# Reviewing a nanobody interface on FabZ

This site asks a binder to cover oily side chains while accommodating charged residues and exposed backbone groups, which are costly to bury without a polar partner. It is formed by helices, strands and loops of 3-hydroxyacyl-[acyl-carrier-protein] dehydratase FabZ, an enzyme of bacterial fatty acid synthesis. The binder is a nanobody (VHH).

Target sequence: MVDINEILNLMPHRYPFLLVDRVIEFEETKRIVAIKNVTINEPFFQGHFPGRPIMPGVLILEAMAQAGGVLAFKSFPGMKGSVFFTGIDGARFRKPVIPGDQLRFVVDVVKHRREIWVFDAKAFVGDDVVAEARIMAMLKQE

Starting nanobody: QVQLQESGGGLVQPGGSLRLSCAASGTTFGLIAMGWYRQAPGKERELVASILGGAFKFYAESVEGRFTISRDNVKNTLYLQMNSLKPEDTAMYYCRDLLRGSWGQGTQVTVSS

Nothing here is measured: the structures are predicted, and each outcome comes from comparing their computed interface scores. Every variant is made from the best design so far, called the baseline, and judged against it. Substitutions are always in the binder, and numbering runs sequentially along each chain instead of following an antibody scheme.

## CDR3 and the target backbone around Q46

Variant 1 combines A55→H in CDR2 with R100→H in CDR3. A55 only grazes target F85, while R100 has a backbone hydrogen bond with target Q46. The pair is predicted to weaken binding. No reliable bound arrangement emerges, so the contacts cannot show whether one histidine or the combination is responsible.

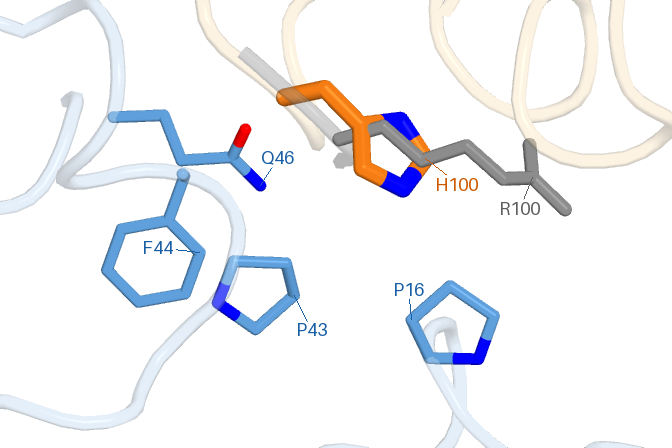
R100→H beside target P16, P43, F44 and Q46, with the old side chain gray, the new one orange and target residues blue. Only one of the repeated predictions is pictured each time, with dashes for its possible hydrogen bonds; the text goes by what most predictions agree on, which may be fewer bonds.

Variant 2 carries L98→F and G101→D. L98 lightly touches target F44, V58 and L59, and G101 brushes target P43, F44 and Q46. The result is a poorer predicted binder, with an uncertain position on FabZ. Both replacements add bulk and one adds charge, which may keep CDR3 from settling against the surface.

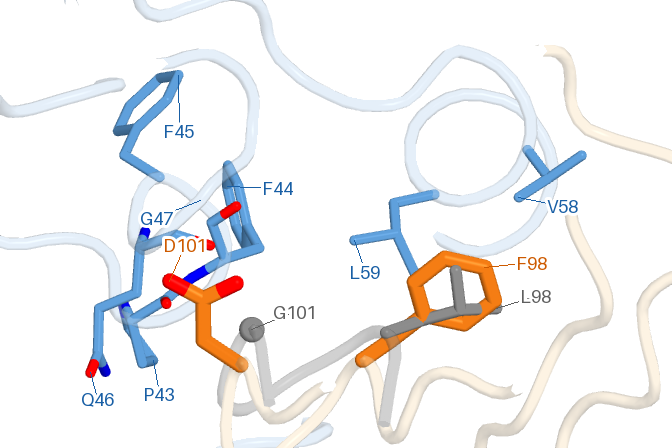
L98→F and G101→D overlaid on the baseline pose, near target F44, Q46, V58 and L59.

Variant 3 changes the same lightly engaged residues near target F44, using L98→N and G101→Y. By the score it is inferior to the baseline, and its placement is again unresolved. Asparagine makes a nonpolar position polar, and tyrosine needs room that glycine does not; either could account for the loss.

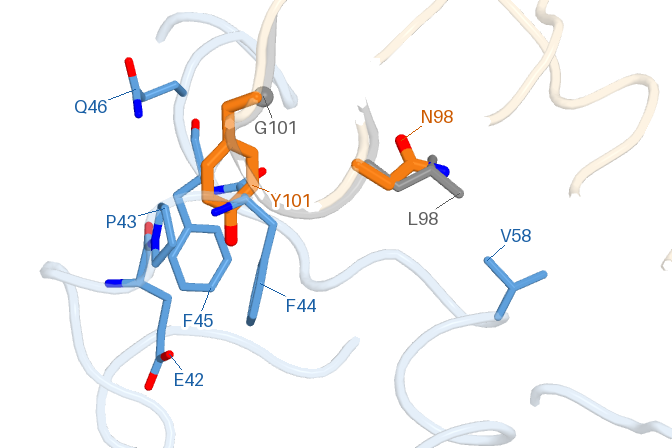
L98→N and G101→Y superimposed on the baseline pose, with target P43, F44, Q46 and V58.

## CDR2 against target F17, V58 and I88

In variant 4, G53→M accompanies F56→Y. G53 makes marginal contact with target F17, and the F56 ring rests against target I88. Predicted binding weakens, and the model offers no dependable complex. Methionine might crowd the loop, or the tyrosine hydroxyl might sit poorly in nonpolar surroundings.

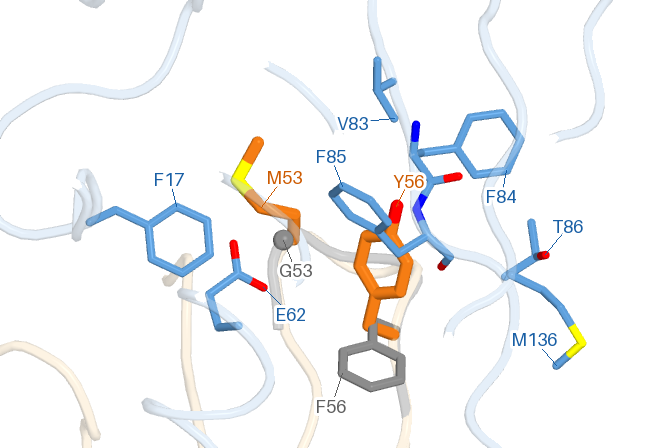
G53→M and F56→Y overlaid on the baseline pose, near target F17, E62, F84 and F85.

Variant 5 pairs L31→W in CDR1 with L52→E in CDR2. L31 has no consistent target partner, whereas L52 lies against target V58. This variant is a poorer predicted binder and cannot be placed with confidence. Putting a carboxylate against valine, with the acidic target E62 nearby, is a plausible cost, although the tryptophan may contribute.

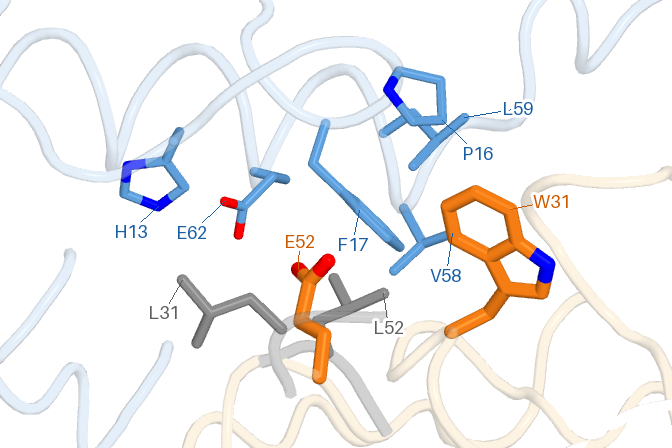
L31→W and L52→E with target P16, F17, V58, L59 and E62.

Variant 6 uses G53→E and F56→Y, replacing the glycine that skims target F17 and the phenylalanine on target I88. It is inferior by the score, with no trustworthy geometry to inspect. It shares the tyrosine with variant 4, but both also give up a flexible glycine, so the cause remains open.

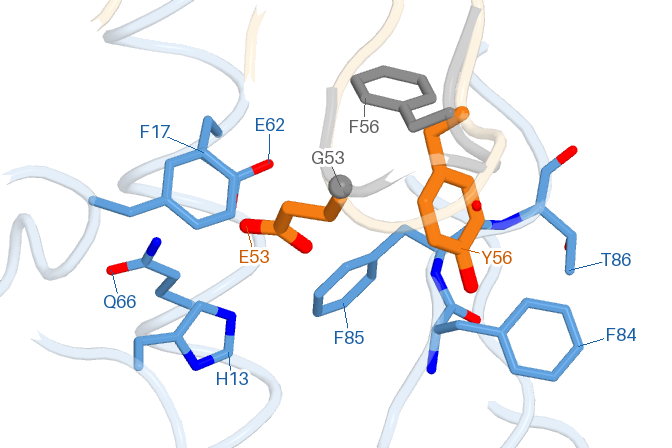
G53→E and F56→Y placed on the baseline pose, near target H13, F17, E62 and F85.

Variant 7 makes S50→A and L52→T. Both original residues meet target V58, the serine faintly and the leucine more fully. The substitutions are predicted to weaken binding and leave the binding mode uncertain. Threonine is shorter and more polar than leucine, so it may cover this patch less well.

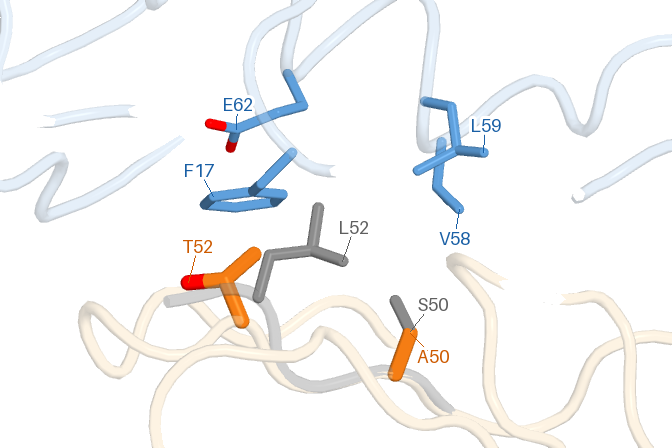
S50→A and L52→T overlaid on the baseline pose, with target F17, V58, L59 and E62.

Variant 8 brings together L52→G, at the contact with target V58, and R100→K, at the backbone hydrogen bond with target Q46. A poorer predicted binder results, without a settled pose, and the starting design remains the baseline. Lysine preserves the charge while glycine removes a whole side chain. With variants 5 and 7, this suggests that position 52 needs nonpolar bulk, though none tests that alone.

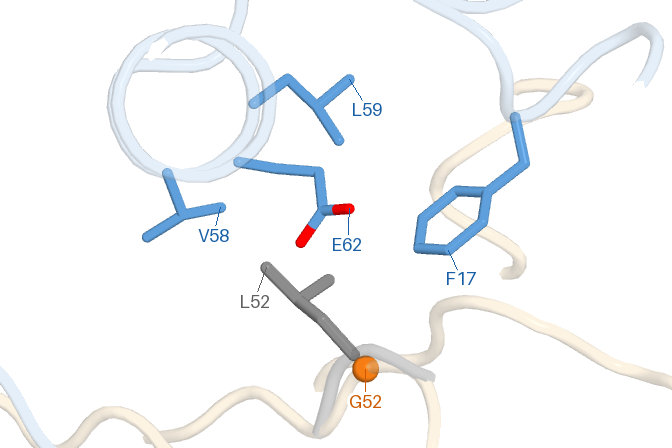
L52→G superimposed on the baseline pose, among target F17, V58, L59 and E62.

## The target surfaces around F84, F93 and H48

Variant 9 combines F29→S in CDR1 with A55→H. F29 has no lasting contact with FabZ, and A55 just reaches target F85. The pair is predicted to strengthen binding, and both substitutions enter the baseline.

H55 now lies against target F84, S29 still has no steady partner, and binder framework residue Y37 gains a hydrogen bond to target H48. An imidazole ring offers phenylalanine more surface than alanine does, which may help. However, A55→H is also present in variant 1, so the accompanying substitution matters and histidine cannot take sole credit.

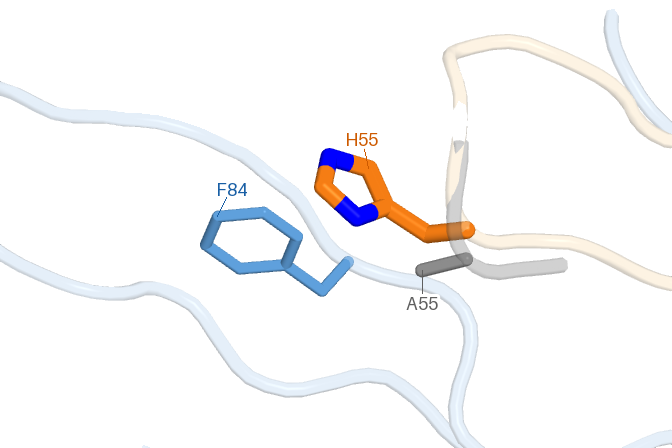
A55→H beside target F84.

Variant 10 introduces F58→Y and R96→L. Binder F58 sits against target V58, L61 and F93. R96 hydrogen-bonds to the backbone of target F44 and Q46 and leans on target H48. This variant is far superior by the score and becomes the baseline.

Y58 keeps target V58 and F93 and exchanges L61 for A91. L96 loses the arginine's hydrogen bonds and only brushes target H48, against which binder Y37 also stops packing. Meanwhile, binder L98 settles onto target P56 and V58, and binder G101 forms a backbone-to-backbone hydrogen bond with target G47. Removing the long, charged arginine may let CDR3 seat more closely, repaying the lost bonds, but the tyrosine's share cannot be separated.

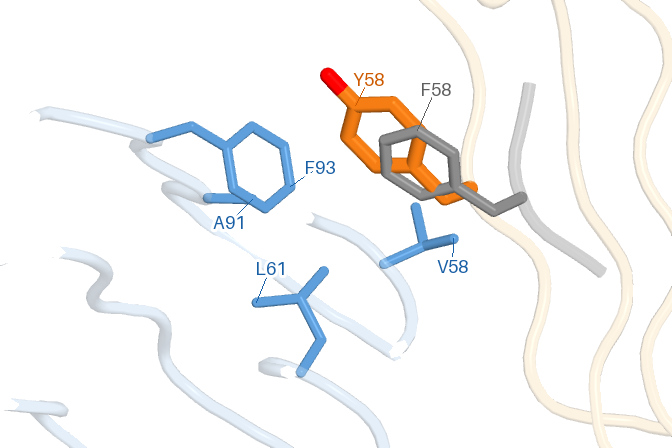
F58→Y with target V58, L61, A91 and F93.

Variant 11 applies R100→L and G101→L to the residues that make backbone hydrogen bonds with target Q46 and G47, respectively. Binding is predicted to weaken sharply, and no convincing complex forms. A backbone bond can still depend on the side chain: glycine permits close approaches and conformations that leucine may not.

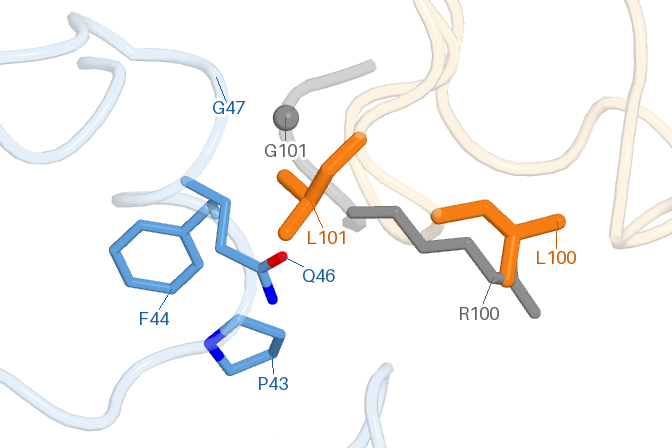
R100→L and G101→L near target P43, F44, Q46 and G47.

Variant 12 carries K57→W and Y58→E. K57 scarcely meets target I88, while Y58 covers target V58, A91 and F93. It is a much poorer predicted binder whose placement is unreliable, so variant 10 stays the baseline. Replacing an aromatic ring with a charge on a nonpolar patch is the likelier cause, though the bulky tryptophan could also interfere.

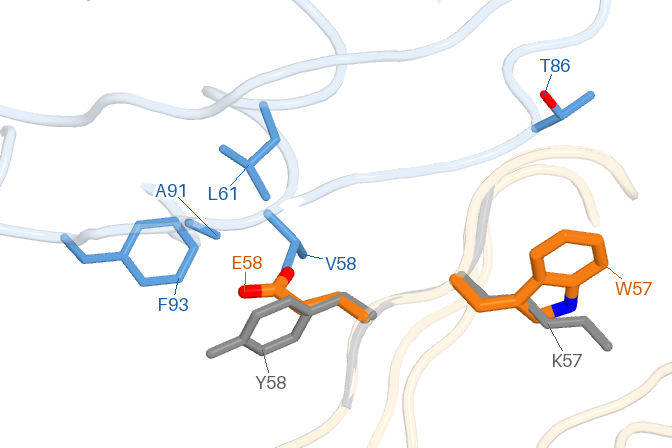
K57→W and Y58→E overlaid on the baseline pose, near target V58, L61, A91 and F93.

## The target's E62 helix and Q46 edge

Variant 13 consists of L52→I and R100→H. In the current baseline, L52 contacts target F17, V58 and E62, and R100 retains its backbone hydrogen bond with target Q46. The variant is a better predicted binder, and both substitutions are carried forward.

I52 keeps target F17 and E62 but gives up V58, and H100 preserves the backbone bond. These contacts do not explain the gain. Isoleucine does retain the nonpolar bulk that glutamate, threonine and glycine lack. Since R100→H also appears in variant 1, it cannot be assumed to help in every setting.

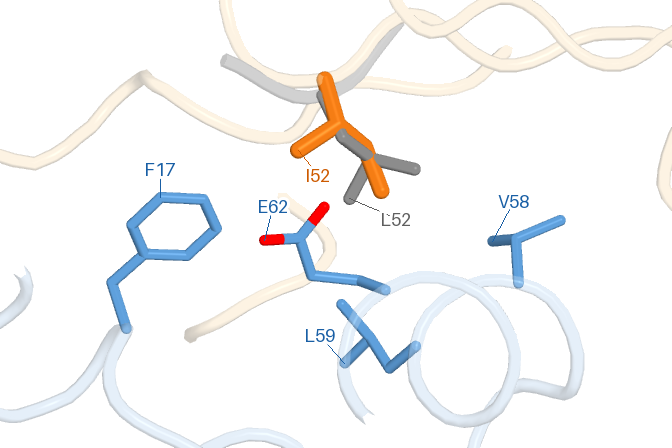
L52→I among target F17, V58, L59 and E62.

Variant 14 makes S50→P, where serine rests on target V58, and H100→L, where histidine has the backbone bond with target Q46. By the score it is far inferior. Both local contacts survive, and binder I52 even gains target V58, but losses appear elsewhere. Binder Y37 loses its hydrogen bond to target H48, binder F56 leaves target E62, and binder Y58 leaves target A91.

Proline restricts the backbone and lacks an amide hydrogen, so it may distort the support for CDR2. Leucine at position 100 is also suspect, as it features in the large loss of variant 11.

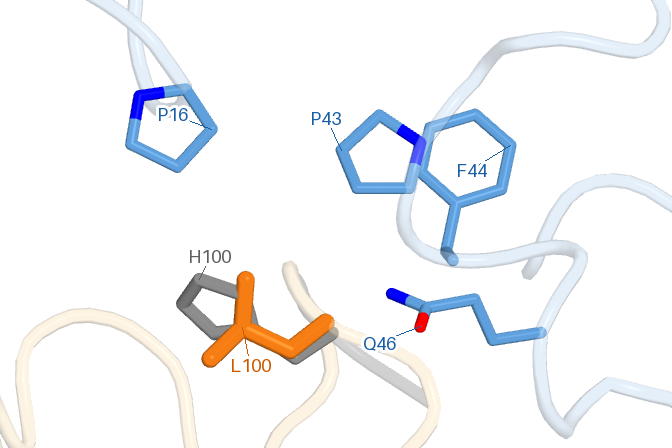
H100→L beside target P16, P43, F44 and Q46.

Variant 15 pairs L99→E with G101→W. L99 nestles among target P16, F17 and L59 and shares a main-chain hydrogen bond with target F44; G101 does likewise with target G47. The substitutions are predicted to weaken binding greatly, leaving no well-defined pose. Glutamate would bring charge into a nonpolar recess, and tryptophan would probably obstruct the close approach of the backbones.

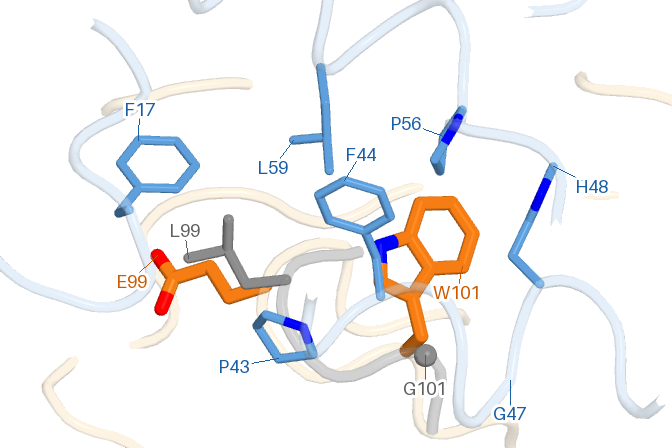
L99→E and G101→W with target F17, F44, G47, H48 and L59.

Variant 16 combines A33→V in CDR1 with F56→Y. A33 only skims target L59. F56 by now contacts target L61, E62, A65, F85, I88 and I135, and its backbone hydrogen-bonds to that of target F85. This is a poorer predicted binder, and the baseline is unchanged.

V33 gains packing against target F17 and L59, while binder L98 loses target V58 and L59. Y56 lies along target F85, G87 and I88, without the helix contacts, target I135 or the backbone bond. The hydroxyl may keep the ring out of the space between helix and strand, consistent with variants 4 and 6. Valine may also displace binder L98.

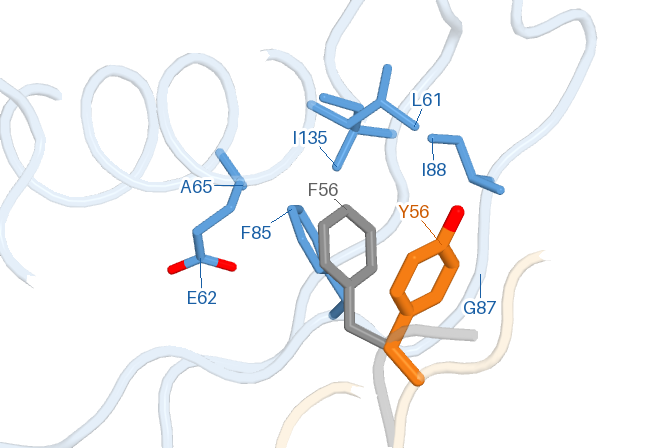
F56→Y with target L61, E62, A65, F85, G87, I88 and I135.

## The interface as a whole

The best design is variant 13, a far better predicted binder than the start. It carries F29→S, L52→I, A55→H, F58→Y, R96→L and R100→H, and its interface is modelled with confidence.

Final sequence: QVQLQESGGGLVQPGGSLRLSCAASGTTSGLIAMGWYRQAPGKERELVASIIGGHFKYYAESVEGRFTISRDNVKNTLYLQMNSLKPEDTAMYYCLDLLHGSWGQGTQVTVSS

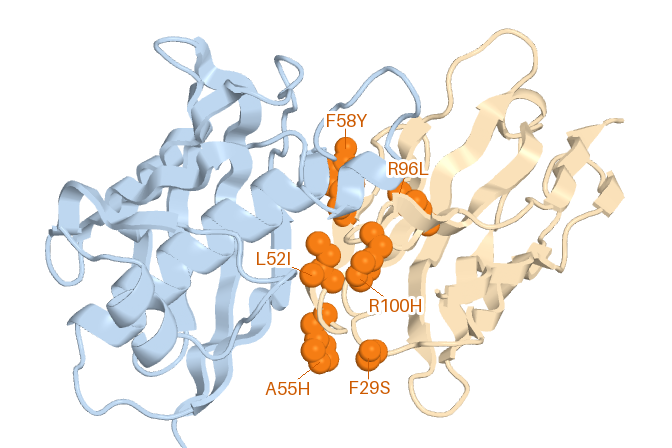
The whole final complex, with the target pale blue, the binder pale orange and side chains that differ from the start as orange spheres.

In CDR2, the predictions favor rings and nonpolar bulk: isoleucine at 52 against target F17 and E62, histidine at 55 on target F84, phenylalanine at 56 between the target's E62 helix and F85 strand, and tyrosine at 58 over target V58, A91 and F93.

In CDR3, they favor leucines at 98 and 99 on the nonpolar surface around target L59, with L99, H100 and G101 making backbone hydrogen bonds to target F44, Q46 and G47. Leucine in place of arginine at 96 accompanies this arrangement. The binder framework supplies further polar links: Y37 to target H48, W103 to the backbone of target G47, and an E44 salt bridge to target R52.

Because the substitutions all come in pairs, preferences at single positions remain inferences. Within that limit, the predictions favor keeping glycine at binder positions 53 and 101, and avoiding acidic residues at 52, 58 and 99, small side chains at 52, proline at 50, tyrosine at 56 and leucine at 100.